User: The target is a bacterial cytidine deaminase.
Target sequence: MTSNELLYEARTLVSRSYSPYSHFRVAAILEDADGNIYGGVNVENSSYGMTMCAERSAVFAAVAAGARTFSRMVIYSPDGPPVPCGACRQVLWEFCDSDFVITVASDGVPARDFRLGDLLPEAFQL
Starting binder: NIKDLFKEIFSYLFELLDKTDDEDEHRRIFYIAFDLTDEYYREFGDASFYKEADDLFNAFLERNQ

Predicted structure:
Amino acid sequence: MTSNELLYEARTLVSRSYSPYSHFRVAAILEDADGNIYGGVNVENSSYGMTMCAERSAVFAAVAAGARTFSRMVIYSPDGPPVPCGACRQVLWEFCDSDFVITVASDGVPARDFRLGDLLPEAFQL
Amino acid sequence: NIKDLFKEIFSYLFELLDKTDDEDEHRRIFYIAFDLTDEYYREFGDASFYKEADDLFNAFLERNQ
């Protein structure tokens, strides 16, 4: 699927975000190698360290469904361009390579593509 | 000129997005409209059509909640 096709799904999903503390709604759509898609939204917690990002939620759903190889991700927020955090980048790095494309989108601005390798050039590997 | 051609196509596509209630039709028109909005931005450095496209998509979501 194209980034705009995945963006459509992210835009329909984002209303399910649980973000009562920041009011910053995020949805992520992850595509596997077979063209299946998996969605996630941010789920905030009053204890900041327990907040779960949309990206990780999407990866967890995909892995639970049996997917291990991914082609791209779209991250969308109507509340301003979402930036993948370090934890999200590391979780993606577990399953993806440096050429994995992450599209970051918001309302009123062009989407931007990032390669995972450009965001996390010195990732942990075990 | 080519800029005016884009604007005529946008006017048509945005009218379709505003009037379409069928999700499958809306999805297809949305893909075309946003791909064209991306191309317009690449050609002219002008992001102004993103706002109108986004507003129409959000209006679709509201009327189909």
All structures and binding outcomes here are computed predictions, not measurements.

What does the swap F34M do to the binder?

Advisor: The modelled interaction gets much stronger, and this becomes the current lead. On binder helix 2, F34 only grazes target N4 and R11, whereas M34 packs against N4. A flexible methionine probably fits here better than a rigid ring.

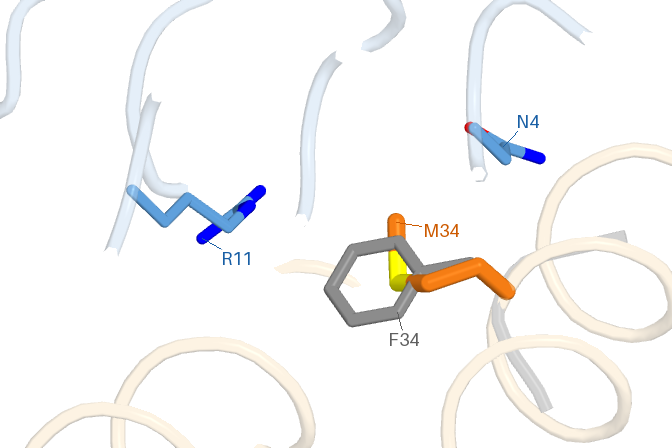
F34M beside target N4 and R11, with the old side chain gray, the new one orange and target residues blue. These views use one predicted model apiece and draw its polar contacts as dashes; only those that persist from model to model count as bonds in the text.

User: What about F57L, on helix 3?

Advisor: It scores far below the current lead and is dropped. F57 lies against target Y8, R11 and T12, but leucine misses T12. Binder H26 also loses its hold on Y8, and F30 its contact with R11. The larger ring seems to support the surrounding interface.

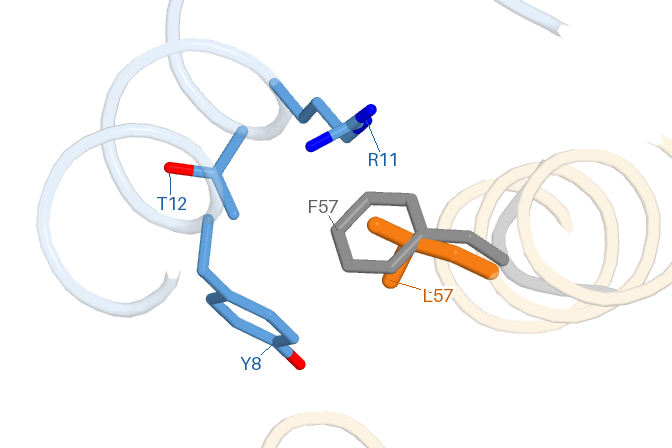
F57L with target Y8, R11 and T12.

User: And Y41W together with Y50L?

Advisor: The modelled interface deteriorates sharply, so neither is kept. In the current lead, Y41 touches target P110 and Y50 covers the G108, V109 and P110 loop. The variant has no reliable placement. Altered ring shapes may spoil that fit, but the swaps cannot be judged separately.

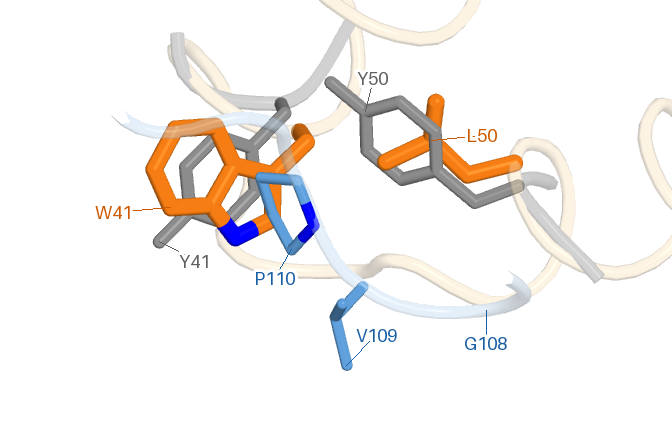
Y50L and Y41W with target G108, V109 and P110.

User: How do H26Y and D54Y fare?

Advisor: They are predicted to be very damaging and are discarded. H26 hydrogen-bonds to target Y8, while D54 forms a salt bridge with target R11 and a hydrogen bond to the G108 backbone. Bulky tyrosines could disrupt either site, though no dependable pose emerges to show which.

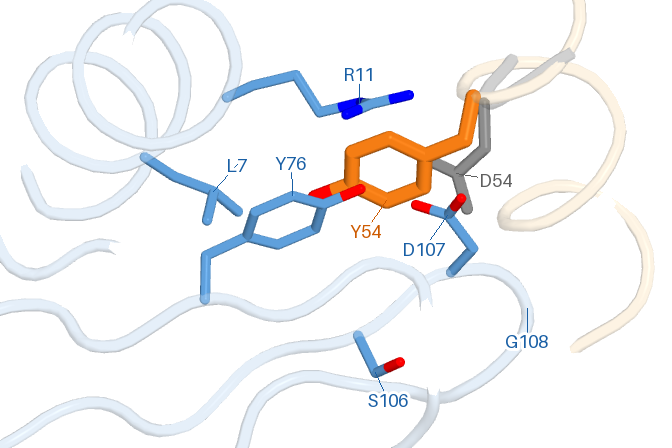
D54Y with target L7, R11, Y76, S106, D107 and G108.

User: What happens with T37A?

Advisor: The modelled interaction gets weaker, and T37 stays. Neither side chain at this helix 2 position steadily touches the target. Binder Y31 gains contact with target N4, while binder N58 loses its hydrogen bond to D107, suggesting an indirect shift.

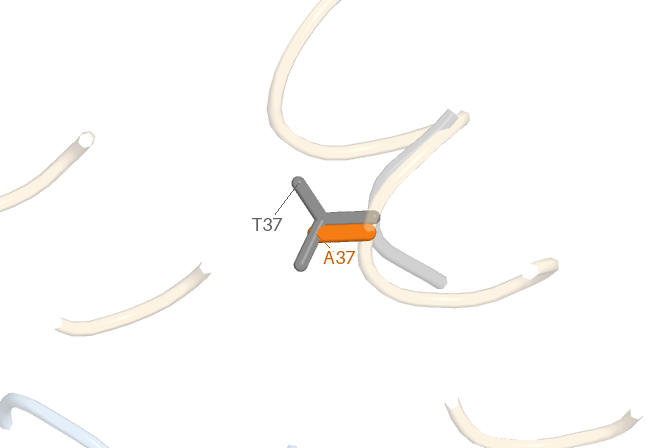
T37A, with no target residue close enough to draw.

User: Suppose the binder takes E8A, L17A and D54A.

Advisor: That scores below the current lead, which stands. A54 still packs on target D107 and no longer puts a negative charge beside it, but gives up the bonds to R11 and G108. Binder positions 8 and 17, on helix 1, make no steady target contact, though trimming a leucine might loosen the fold.

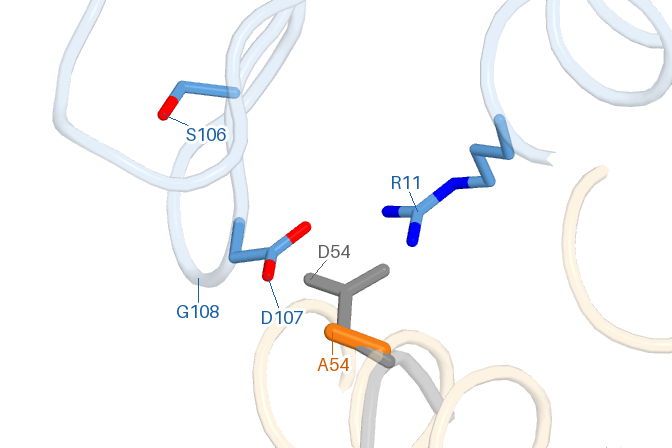
D54A with target R11, S106, D107 and G108.

User: What do D35E, K51R and D54E give?

Advisor: A much weaker modelled interaction, so all are set aside. In the current lead, D35 hydrogen-bonds to target N4, K51 brushes G108, and D54 pairs with R11. The charges are preserved, so added length may be the trouble, but the variant's pose is too uncertain to tell.

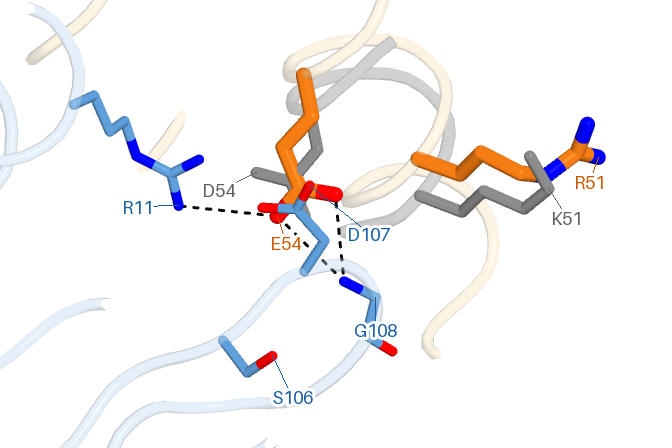
D54E and K51R with target R11, S106, D107 and G108.

User: And a trial of R27A, D38E and L61V?

Advisor: It scores far below the current lead and is not carried forward. Alanine cannot reproduce R27's packing on target Y8 or its salt bridge with E9. The other swaps alter D38, which hydrogen-bonds to N4, and L61, which touches T12. With no credible pose, the cause remains open.

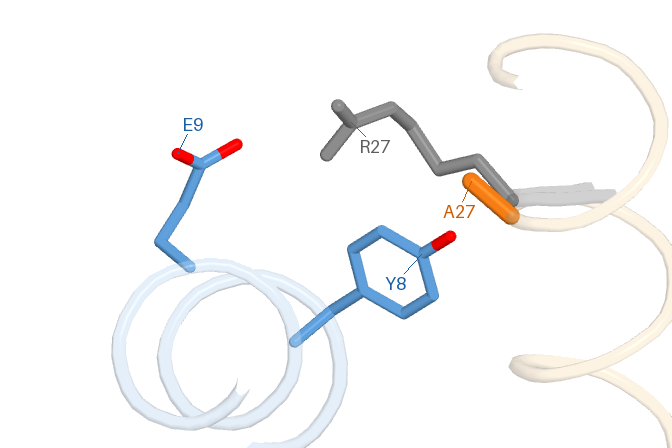
R27A with target Y8 and E9.

User: How about D21N with Y31K?

Advisor: The pair is predicted to be tolerated, scoring about level, and the current lead is unchanged. Y31 packs on target E5 and Y8, while K31 keeps only E5. A positive charge near that glutamate may offset the lost ring contact. Binder loop position 21 has no steady target contact.

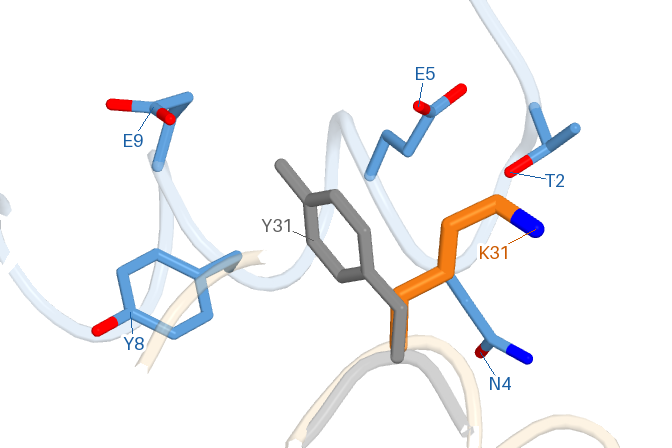
Y31K with target T2, N4, E5, Y8 and E9.

User: What does D54Q do alone?

Advisor: The modelled interface deteriorates greatly, with no trustworthy pose, and the swap is rejected. Glutamine is longer than aspartate and lacks the charge to pair with target R11. Since uncharged alanine still gave a defined pose, size may matter in the space by R11 and D107.

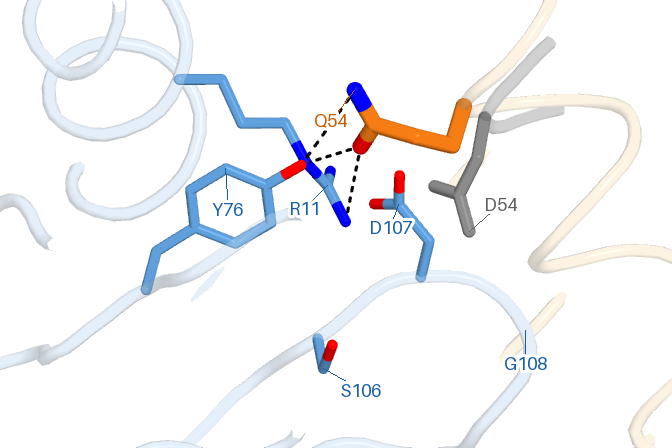
D54Q with target R11, Y76, S106, D107 and G108.

User: What about E8A, R42E and D54A?

Advisor: The modelled interface improves, making this the current lead. Again A54 packs on target D107, giving up both the polar bonds and the like-charge repulsion. Compared with the earlier E8A and D54A variant, this one keeps L17 and adds R42E. Neither position steadily touches the target, so contacts do not explain the reversal.

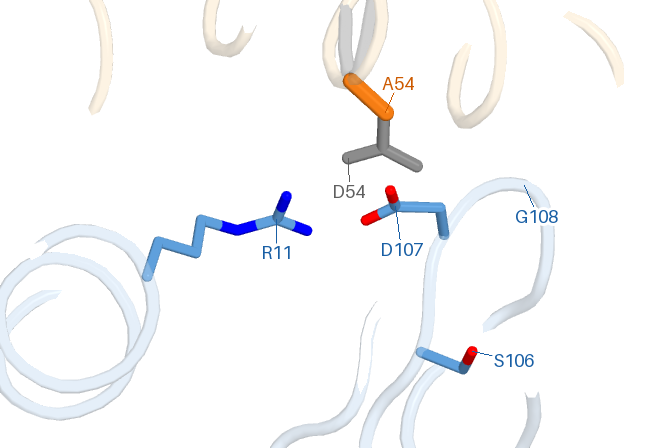
D54A with target R11, S106, D107 and G108.

User: And I2L, K3R and Y31K?

Advisor: Together they are predicted to be highly damaging, and none is retained. Y31's ring on target E5 and Y8 is replaced, while binder positions 2 and 3 had no steady contact to lose. The variant cannot be placed reliably. Y31K was tolerated earlier, so its effect may depend on context, or the helix 1 swaps may be responsible.

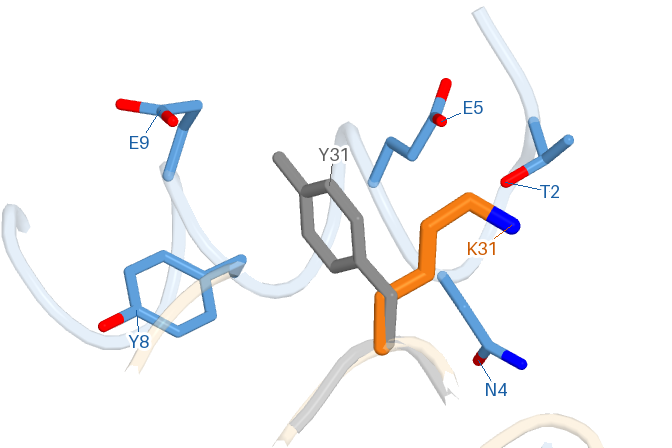
Y31K, laid onto the earlier design's pose, with target T2, N4, E5, Y8 and E9.

User: How do R28E, A47E and E52V compare?

Advisor: They score above the current lead and take its place. On helix 3, A47 hardly reaches target G108 and P110, whereas E47 packs on P110. That extra reach may help, though the other swaps, which make no steady target contact, could also contribute.

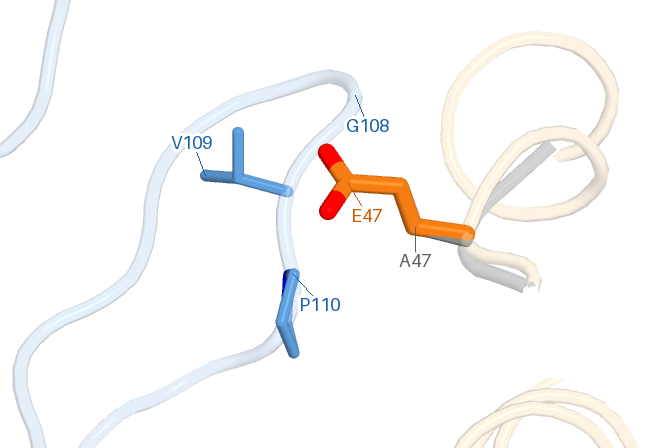
A47E with target G108, V109 and P110.

User: What comes of E47G, Y50F and F57R?

Advisor: The modelled interaction gets far weaker, so the current lead holds. Glycine removes the side chain touching target P110, Y50 loses its hydroxyl, and arginine puts a positive charge where F57 lay against target R11. Any could hurt, and no convincing pose separates them.

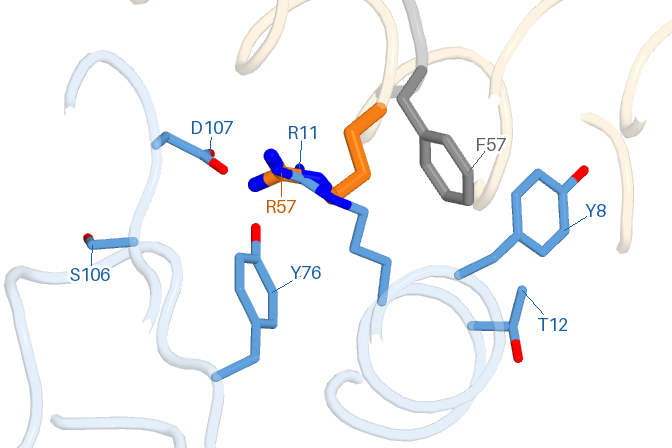
F57R, laid onto the earlier design's pose, with target Y8, R11, T12, Y76, S106 and D107.

User: And E23D, A54E and F57M?

Advisor: This scores far below the current lead and is left behind. E54 restores the bonds to target R11 and G108, along with the repulsion from D107. Like leucine before it, M57 misses T12, although binder L61 picks that residue up. Binder F30 loses R11, E47 loses P110, and position 23 still just skims Y8. Restoring a salt bridge apparently cannot offset the other changes.

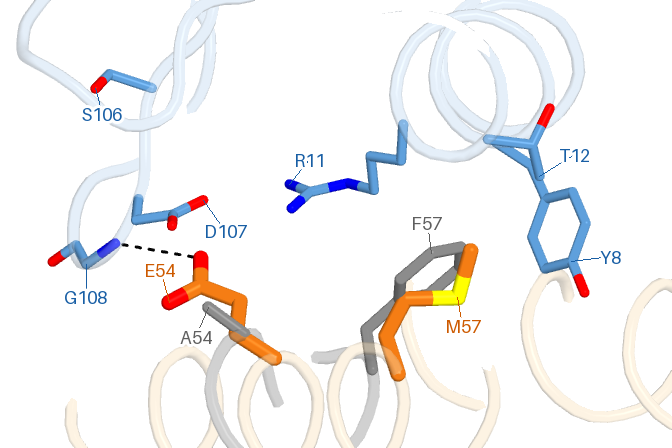
A54E and F57M with target Y8, R11, T12, S106, D107 and G108.

User: What about E47I with L56S?

Advisor: The pair is predicted to be advantageous and becomes the current lead. I47 keeps the packing on target P110, and a nonpolar side chain plausibly suits proline better than glutamate does. Position 56 makes no steady target contact, and binder F30 loses R11. Neither swap can be credited alone.

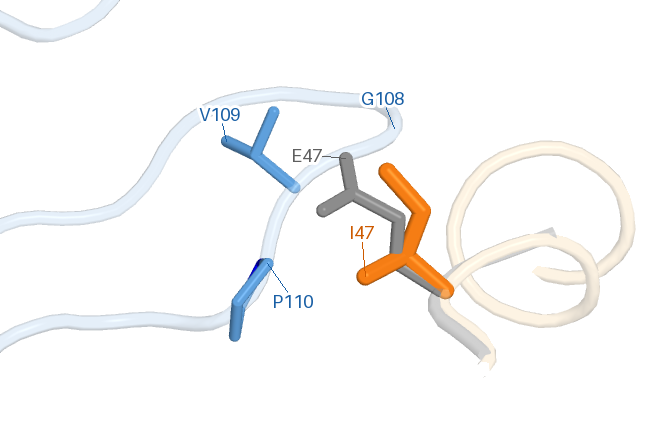
E47I with target G108, V109 and P110.

User: Which design is best overall, and what does this target want?

Advisor: The current lead scores far above the start and has a confidently predicted interface. It carries E8A, R28E, F34M, R42E, A47I, E52V, D54A and L56S.

Final binder: NIKDLFKAIFSYLFELLDKTDDEDEHREIFYIAMDLTDEYYEEFGDISFYKVAADSFNAFLERNQ

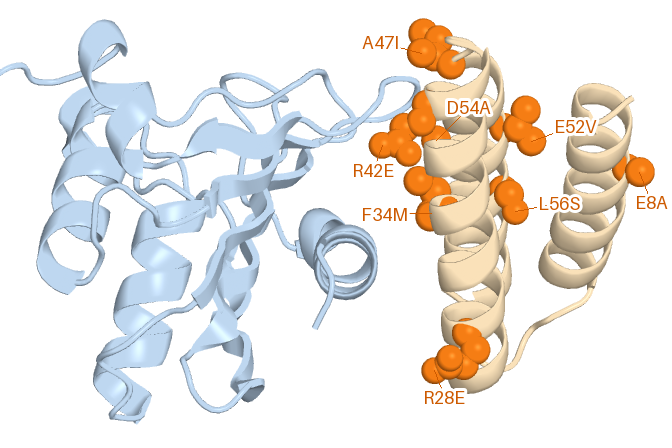
The final complex, with the target pale blue, the binder pale orange and side chains that differ from the start as orange spheres.

The predictions favor covering both the target helix from N4 to T12 and the loop from D107 to P110. The clearest preferences, from single swaps, are methionine over phenylalanine at binder 34, against target N4, and phenylalanine over leucine at 57, across Y8, R11 and T12.

Binder H26, R27, F30 and Y31 surround target Y8, with R27 also pairing with E9. The short acids D35 and D38 hydrogen-bond to N4. At the target loop, the best design uses binder Y41, Y50 and nonpolar I47 around P110, with N58 hydrogen-bonding to D107. Evidence for these is less direct, coming from contacts and combined swaps.

At binder 54, the predictions favor a small side chain, aspartate or alanine, and the salt bridge to R11 appears dispensable. They argue against longer residues there, against giving up the ring at 57, and against assuming that a position without target contacts, such as T37, is free to change.